# Shaping a nanobody against dUTP diphosphatase

The target is a dUTP diphosphatase from the Patescibacteria group, an enzyme that hydrolyses dUTP and so helps keep uracil out of DNA.

Target sequence: MHVDIRRIDTELSLPEYKTEGAVAMDCAARVDTVIPARGIAYVPLNIGVKPPKGYTVIMAARSSLHKKGLLLPNAIGIFDEDFSGDDDEYHAVVYNFTDAEVTVARGDRITQIIVLPFDRVTWNEVATHGVATRGGFGSTGV

The binder is a 114-residue nanobody, which starts as: QVQLVESGGGLVQVGGSLRLSCVVSGSNFGNSFVGWYRQAPGKRREMVADISNSGKPYYAGSVKGRFTISRDNAKKTSYLQMNNVKPEDTGVYYCRLIGPSTYWGQGTQVTVSS

Co-folded model of the target and the binder:
């Protein structure tokens, strides 16, 4: 499917699938960013994505991020369908779990994204999910 | 509460210089990126420059070599030095703080006259 994407810095490549079986695409840091020892920083990722209606973007760490002494303190990013304005650049929040300063260089691939469908829900509240033993909920015993 | 106040806008002759300031209050300025954006009449807002928490700048191609972004963490202030200005530099210039949340200033008008 086709998905609209905007770059801030057009000298950096668009995210791409690296293999035919890849399910996610790597995101690269736009600018050198210093992560203080035992601290956090926000790394700009150069892109804004406008998924089709009914789709979201999920961001996760690349499997190698821990080798830099970094992790995502929020675990994953879940991007709302409407986080796609011209001022909305994706950022990775990163935590440095080492005692030394870490620099993420421009072009370093630190996260990955996947575009996934989702359903919005409305709740139908029930007392149980149980079988007909309750008789009074969800039962049409007539 | 976070506030950003831009200043230093005004009229400037083609080829001239102008320095914009953005003073930030109510935040941990030193951990944030600071960006400068501009909006010309009838156009969408565009990034001009930003500067990382370590002072590493990035510039849009249209201003590279002419504009310099800087920051003073002690004063919680970012500066945008505009040199050799052109008519296309006319617009409202906004300061942006990027961190746990994104904050915008009110903007300051820059008008380049021939």
């Amino acid at each position: 499917m086709h998905v609209d994407i905007r770059r801030i810095d057009t000298e950096l490549s668009l995210p791409e699938y690296k293999t035919e079986g890849a399910v996610a695409m790597d995101c690269a840091a736009r600018v050198d960013t210093v992560i203080p020892a035992r601290g956090i920083a926000y790394v700009p990722l150069n892109i804004g994505v406008k998924p089709p209606k009914g789709y979201t973007v999920i961001m996760a760490a690349r499997s190698s991020l821990h080798k830099k002494g970094l992790l995502l303190p929020n675990a994953i990013g879940i991007f709302d369908e409407d986080f796609s304005g011209d001022d909305d650049e994706y950022h990775a929040v990163v935590y440095n779990f080492t005692d030394a300063e870490v620099t993420v260089a421009r072009g370093d691939r630190i996260t990955q994204i996947i575009v996934l469908p989702f359903d919005r829900v409305t709740w139908n509240e029930v007392a149980t999910h149980g079988v007909a033993t309750r008789g009074g909920f969800g039962s049409t015993g007539v | 509460q976070v506030q950003l106040v831009e200043s230093g806008g005004g009229l400037v002759q083609v080829g001239g210089s102008l320095r914009l300031s953005c003073v930030v209050s109510g935040s941990n300025f030193g951990n944030s990126f600071v960006g400068w954006y501009r909006q010309a009449p009838g156009k969408r807002r565009e990034m001009v420059a930003d500067i990382s928490n370590s002072g590493k700048p990035y510039y849009a191609g249209s201003v590279k070599g002419r504009f310099t972004i800087s920051r003073d963490n002690a004063k919680k202030t970012s500066y945008l030095q505009m040199n050799n200005v052109k008519p296309e530099d006319t617009g409202v210039y906004y300061c942006r703080l990027i961190g746990p949340s994104t904050y915008w200033g009110q903007g300051t008008q820059v008008t380049v006259s021939s």

The site on the target includes strand residues Thr33, Val34, Ile40, Ala41, Tyr42, Pro44 and His91, and loop residues Ile8, Asp9, Glu11, Arg30, Val31, Asp32, Asp86 and Asp87. Numbering runs sequentially along each chain, without an antibody scheme.

Each step applies one or more mutations to the running best. All structures and changes in binding are computed, not measured.

## CDR2 and CDR1

Step 1. The starting nanobody has no reliably modelled position on the target, so its Ser54 has no assignable contacts. What does S54A, in CDR2, do?

Prediction: The variant scores far above the start and becomes the running best. Ala54 rests against target Asp32. Losing the hydroxyl may make this small side chain easier to bury.

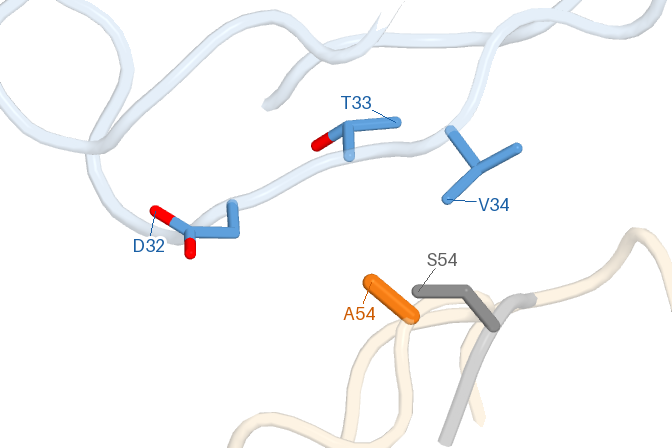
S54A is shown with the old side chain gray, the new one orange, and target Asp32, Thr33 and Val34 blue. Each close-up shows one of several predicted models, with close polar atoms joined by dashes; some don't hold up in repeat predictions, and the text doesn't count them.

Step 2. In CDR1, Asn31 hydrogen-bonds to the backbone of target Ile40. In CDR2, Asn53 touches target Val34 and bonds to its backbone. How does N31G+N53D fare?

Prediction: It is a far poorer predicted binder and is dropped. No dependable pose remains. Both hydrogen bonds may be compromised, but the two effects cannot be separated.

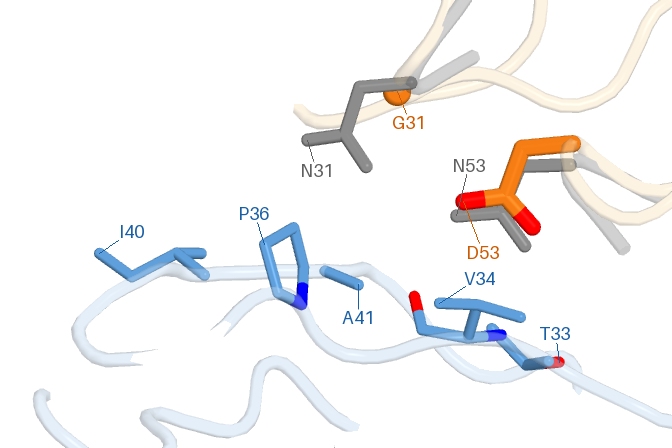
N31G+N53D is overlaid on the earlier pose, beside target Val34, Ile40 and Ala41.

Step 3. Phe33 of CDR1 lies against target Val31, Thr33 and Pro44. What follows from enlarging its ring with F33W?

Prediction: The modelled interface deteriorates sharply, so Phe33 stays. The nanobody can no longer be placed with confidence, perhaps because the indole is too bulky for this space.

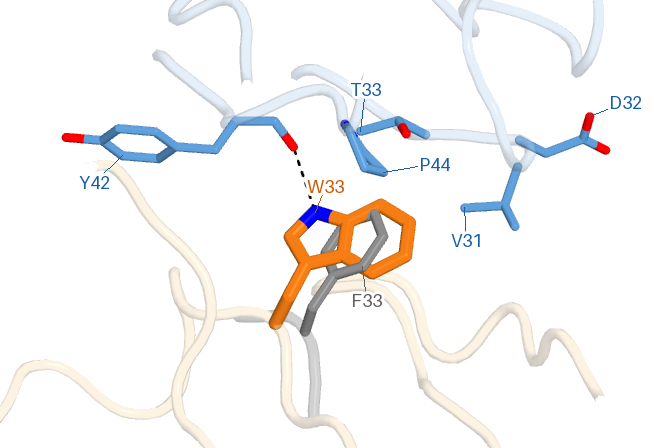
F33W appears with target Val31, Thr33 and Pro44.

Step 4. Binder Asn53 both contacts target Val34 and hydrogen-bonds to it. What happens with the nonpolar replacement N53V?

Prediction: This variant heavily underperforms in silico and is set aside. Its placement is uncertain. A valine side chain cannot hydrogen-bond, which suggests that the polar link matters.

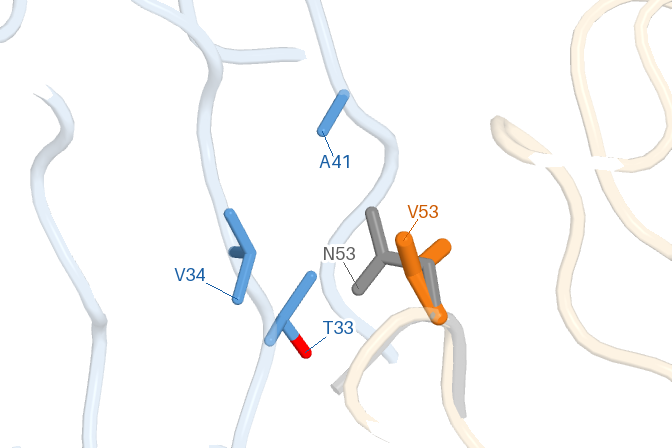
N53V is superimposed on the earlier pose, near target Thr33, Val34 and Ala41.

Step 5. Binder Phe33 meets target Val31, Thr33 and Pro44, while Lys56 of CDR2 leans on target Asp32. What comes of shortening both with F33A+K56S?

Prediction: The modelled interface improves, and both mutations carry forward. Ala33 has no steady contact, and Ser56 still touches Asp32. Binder Asn31 gains a backbone-to-backbone hydrogen bond with target Tyr42, and binder Ala54 now reaches target Val34. Smaller side chains may let the loops settle closer, though neither mutation can be credited alone.

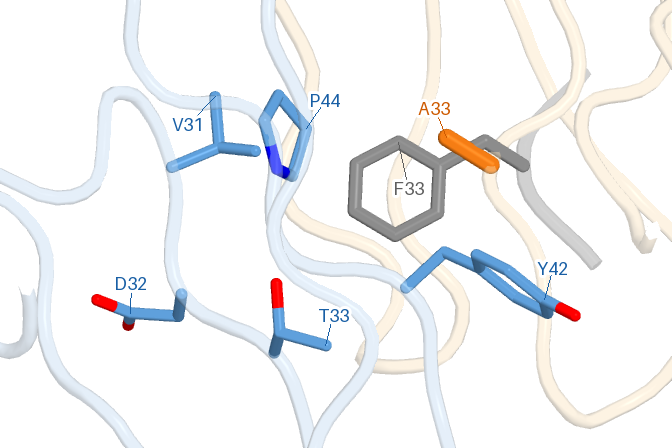
F33A is drawn with target Val31, Thr33, Tyr42 and Pro44.

## CDR3 and CDR1 near target His91

Step 6. Ile98 of CDR3 sits against target Tyr42 and His91. How does I98W compare?

Prediction: It is a better predicted binder and becomes the running best. Trp98 contacts target Glu89 and His91, and its broad ring plausibly covers more of this surface.

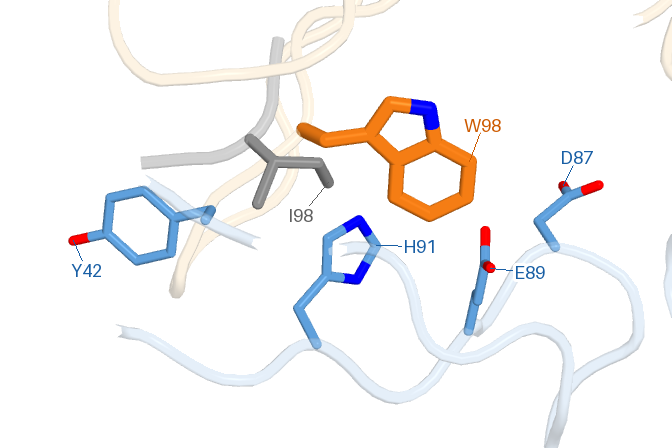
I98W is shown among target Tyr42, Asp87, Glu89 and His91.

Step 7. Binder Asn31 touches target Ala41 and Tyr42, pairing backbones with the latter, while binder Ala33 only grazes target Pro44. What is the effect of N31W+A33E?

Prediction: The variant scores about level with the running best and is not adopted. Trp31 keeps the backbone bond and contacts target Ile40 and Tyr42. Glu33 touches Pro44, forms a salt bridge with target Arg30 and hydrogen-bonds to target His91. It also lies near target Glu89, where repulsion may offset those gains.

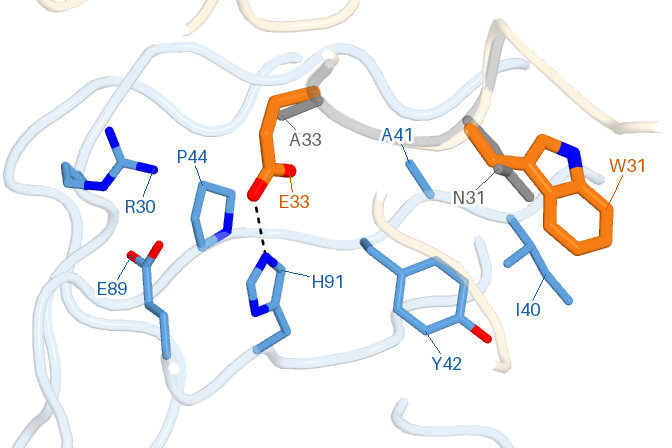
N31W+A33E appears with target Arg30, Ile40, Tyr42, Glu89 and His91.

## The CDR2 tip at target Val34

Step 8. Binder Asn53 still rests on target Val34 and bonds to its backbone. What does N53L, similar in shape but nonpolar, do?

Prediction: It scores far below the running best and is discarded. No convincing pose emerges. As with valine, the likely cause is the missing amide and its hydrogen bond.

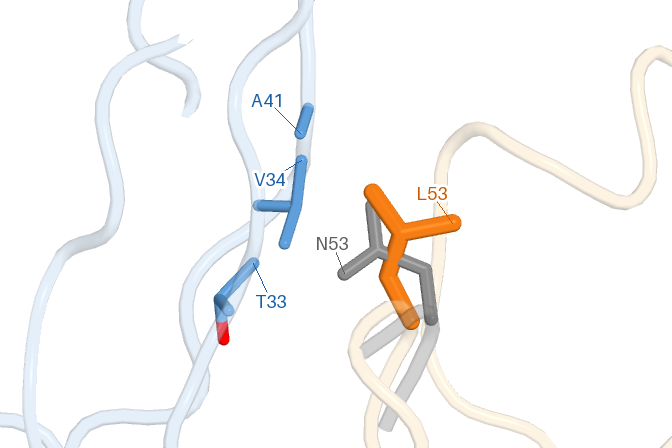
N53L is laid onto the earlier pose, beside target Thr33, Val34 and Ala41.

Step 9. Binder Ala54 nestles against target Asp32, Thr33 and Val34. How does the interface respond to A54D?

Prediction: The modelled interface deteriorates greatly, and Ala54 is retained. The nanobody loses its defined position, probably because a larger, negative side chain is pressed toward the negative Asp32.

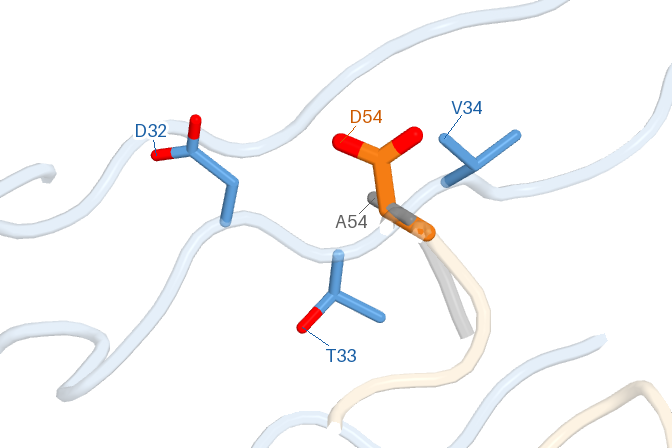
A54D is drawn with target Asp32, Thr33 and Val34.

## CDR1 and CDR3 around target Tyr42

Step 10. Binder Asn31 contacts target Ala41 and Tyr42. Arg96 of CDR3 touches target Asp87 and hydrogen-bonds to its backbone. Where does N31G+R96H land?

Prediction: It underperforms the running best in silico and is not kept. Gly31 preserves the backbone bond to Tyr42 but loses the packing, and His96 makes no lasting contact. Either shortened side chain could account for the decline.

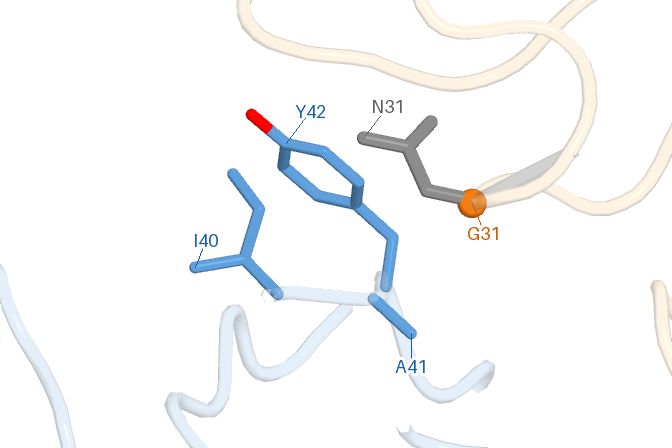
N31G is shown beside target Ile40, Ala41 and Tyr42.

Step 11. Binder Ala33 brushes target Pro44, and Gly99 of CDR3 just reaches target Tyr42. What does A33I+G99S bring?

Prediction: The pair outperforms the running best in silico and replaces it. Ile33 packs against Pro44, while Ser99 has no consistent target partner. Binder Asn31 trades its contacts with target Ala41 and Tyr42 for a hydrogen bond to the backbone of target Ile40, and framework Lys64 gains a salt bridge with target Glu11. Isoleucine may fill the space better than alanine without aromatic bulk, but Ser99 could also contribute through loop shape.

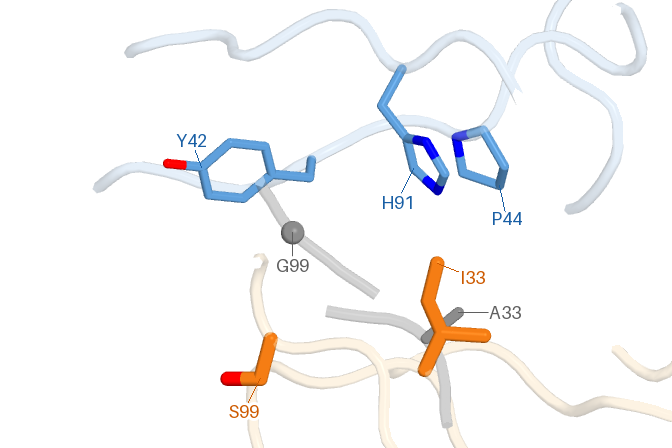
A33I+G99S appears with target Tyr42, Pro44 and His91.

## CDR2 along target Val31 and Asp32

Step 12. Binder Asn53 bonds to the backbone of target Val34. Binder Ser56 now touches target Val31 and Asp32, bonding to the latter's backbone. What results from N53D+S56N?

Prediction: The variant is a much poorer predicted binder and is dropped. Its pose is unresolved. A charged aspartate side chain cannot donate a hydrogen bond, and Asn56 may crowd the target backbone; either could be responsible.

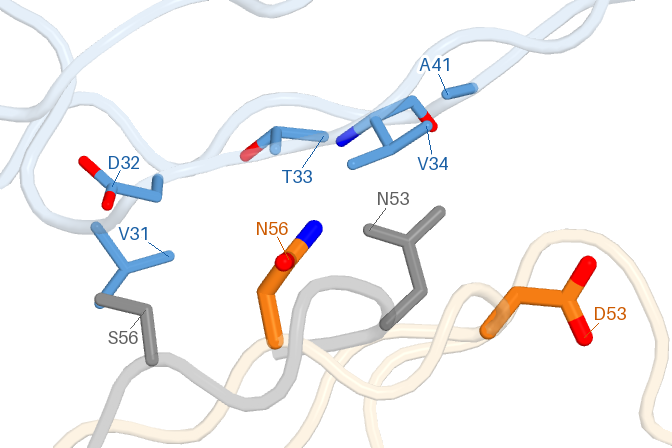
N53D+S56N is drawn with target Val31, Asp32 and Val34.

Step 13. Binder Ser52 lies against target Val31 and hydrogen-bonds to the backbone of target Asp32, while binder Pro57 skims Val31. How does S52E+P57A perform?

Prediction: It scores far below the running best, which stands. No trustworthy placement is found. Glutamate may be too long and too negative beside Asp32, and removing proline may loosen the loop.

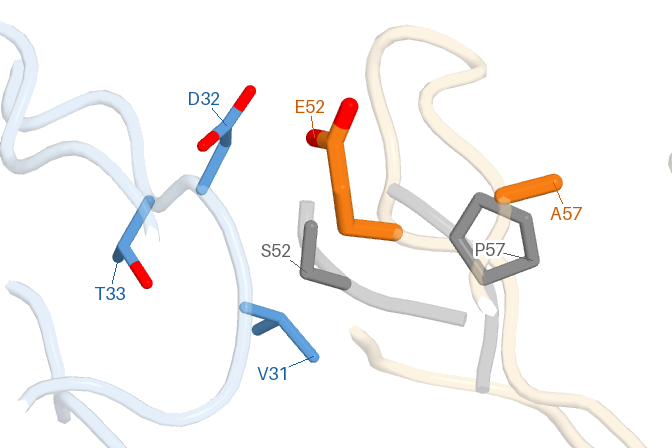
S52E+P57A is shown near target Val31, Asp32 and Thr33.

Step 14. Binder Ser52 engages target Val31 and Asp32. Tyr58 of CDR2 covers target Ile8 and Asp9 and hydrogen-bonds to the Ile8 backbone. What does S52N+Y58F change?

Prediction: The modelled interface deteriorates markedly, and neither mutation is kept. Asn52 retains the bond to Asp32 but loses Val31, while Phe58 retains the packing but has no hydroxyl to bond with. Binder Asn31 and Asn53 lose their hydrogen bonds to the target, and binder Asp50 approaches the like-charged target Glu89. These scattered changes suggest that the whole nanobody shifts.

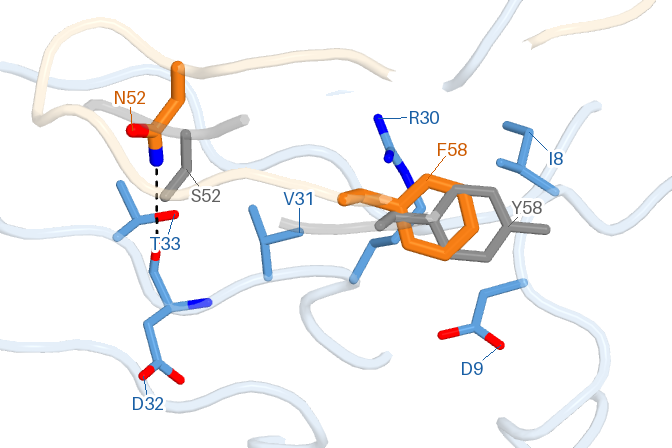
S52N+Y58F appears with target Ile8, Asp9, Val31 and Asp32.

Step 15. Binder Asn31 bonds to the backbone of target Ile40. Binder Ser56 touches target Val31 and bonds to the backbone of target Asp32. What happens with N31D+S56P?

Prediction: It underperforms by a wide margin in silico and is rejected. Asp31 finds no steady partner, and Pro56 touches Asp32 without a hydrogen bond. Binder Ser52 loses Val31, and binder Lys64 loses its salt bridge. The two missing hydrogen bonds, and perhaps proline's rigidity, may unseat the loops.

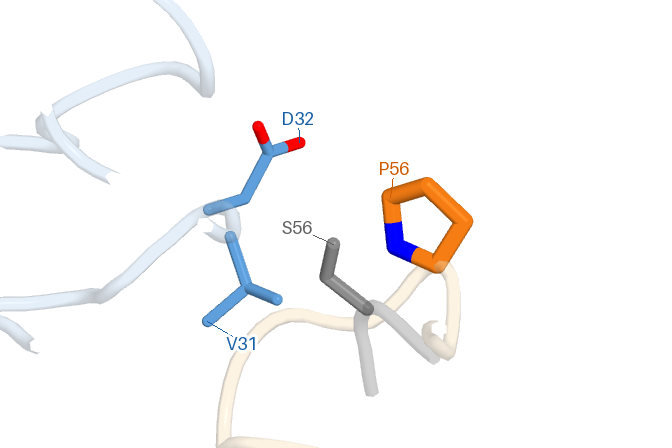
S56P is drawn beside target Val31 and Asp32.

## The whole interface

The overall best is the design from step 11, carrying F33I+S54A+K56S+I98W+G99S relative to the start. It is a far better predicted binder than the starting nanobody, with a confidently modelled interface.

Final sequence: QVQLVESGGGLVQVGGSLRLSCVVSGSNFGNSIVGWYRQAPGKRREMVADISNAGSPYYAGSVKGRFTISRDNAKKTSYLQMNNVKPEDTGVYYCRLWSPSTYWGQGTQVTVSS

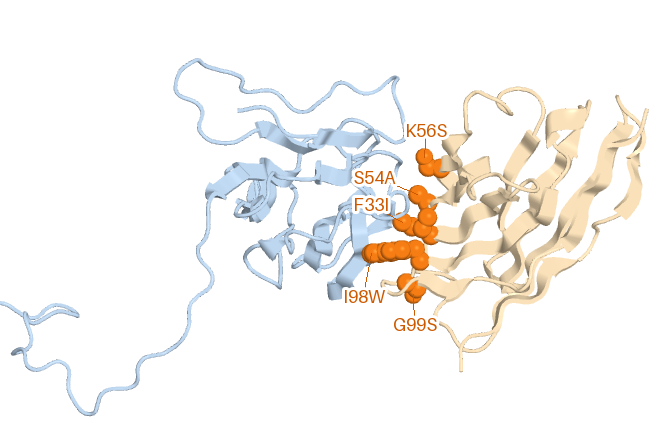
The final complex shows the target in pale blue and the binder in pale orange, with side chains that differ from the start as orange spheres.

The predictions favor a compact CDR2 fitted along target Val31 to Val34. Binder Ser52, Asn53 and Ser56 supply hydrogen bonds to the target backbone, Ala54 provides small nonpolar packing, and the Tyr58 hydroxyl appears to secure the neighboring loop at target Ile8.

Around that core, they favor a medium aliphatic side chain at binder position 33 against target Pro44, and a broad aromatic at 98, which in the final model lies against target Tyr42 and His91. Binder Asn31 and Arg96 add bonds to the target backbone. Salt bridges join binder Arg44, Arg45, Asp50 and Lys64 to target Asp86, Asp87, Arg30 and Glu11 respectively, though no step mutates them.

The predictions disfavor tryptophan at binder position 33, nonpolar replacements for Asn53, and aspartate at 54. Paired mutations also argue, less directly, against other acidic residues at the CDR2 tip and against replacing the serines at 52 and 56 with larger side chains.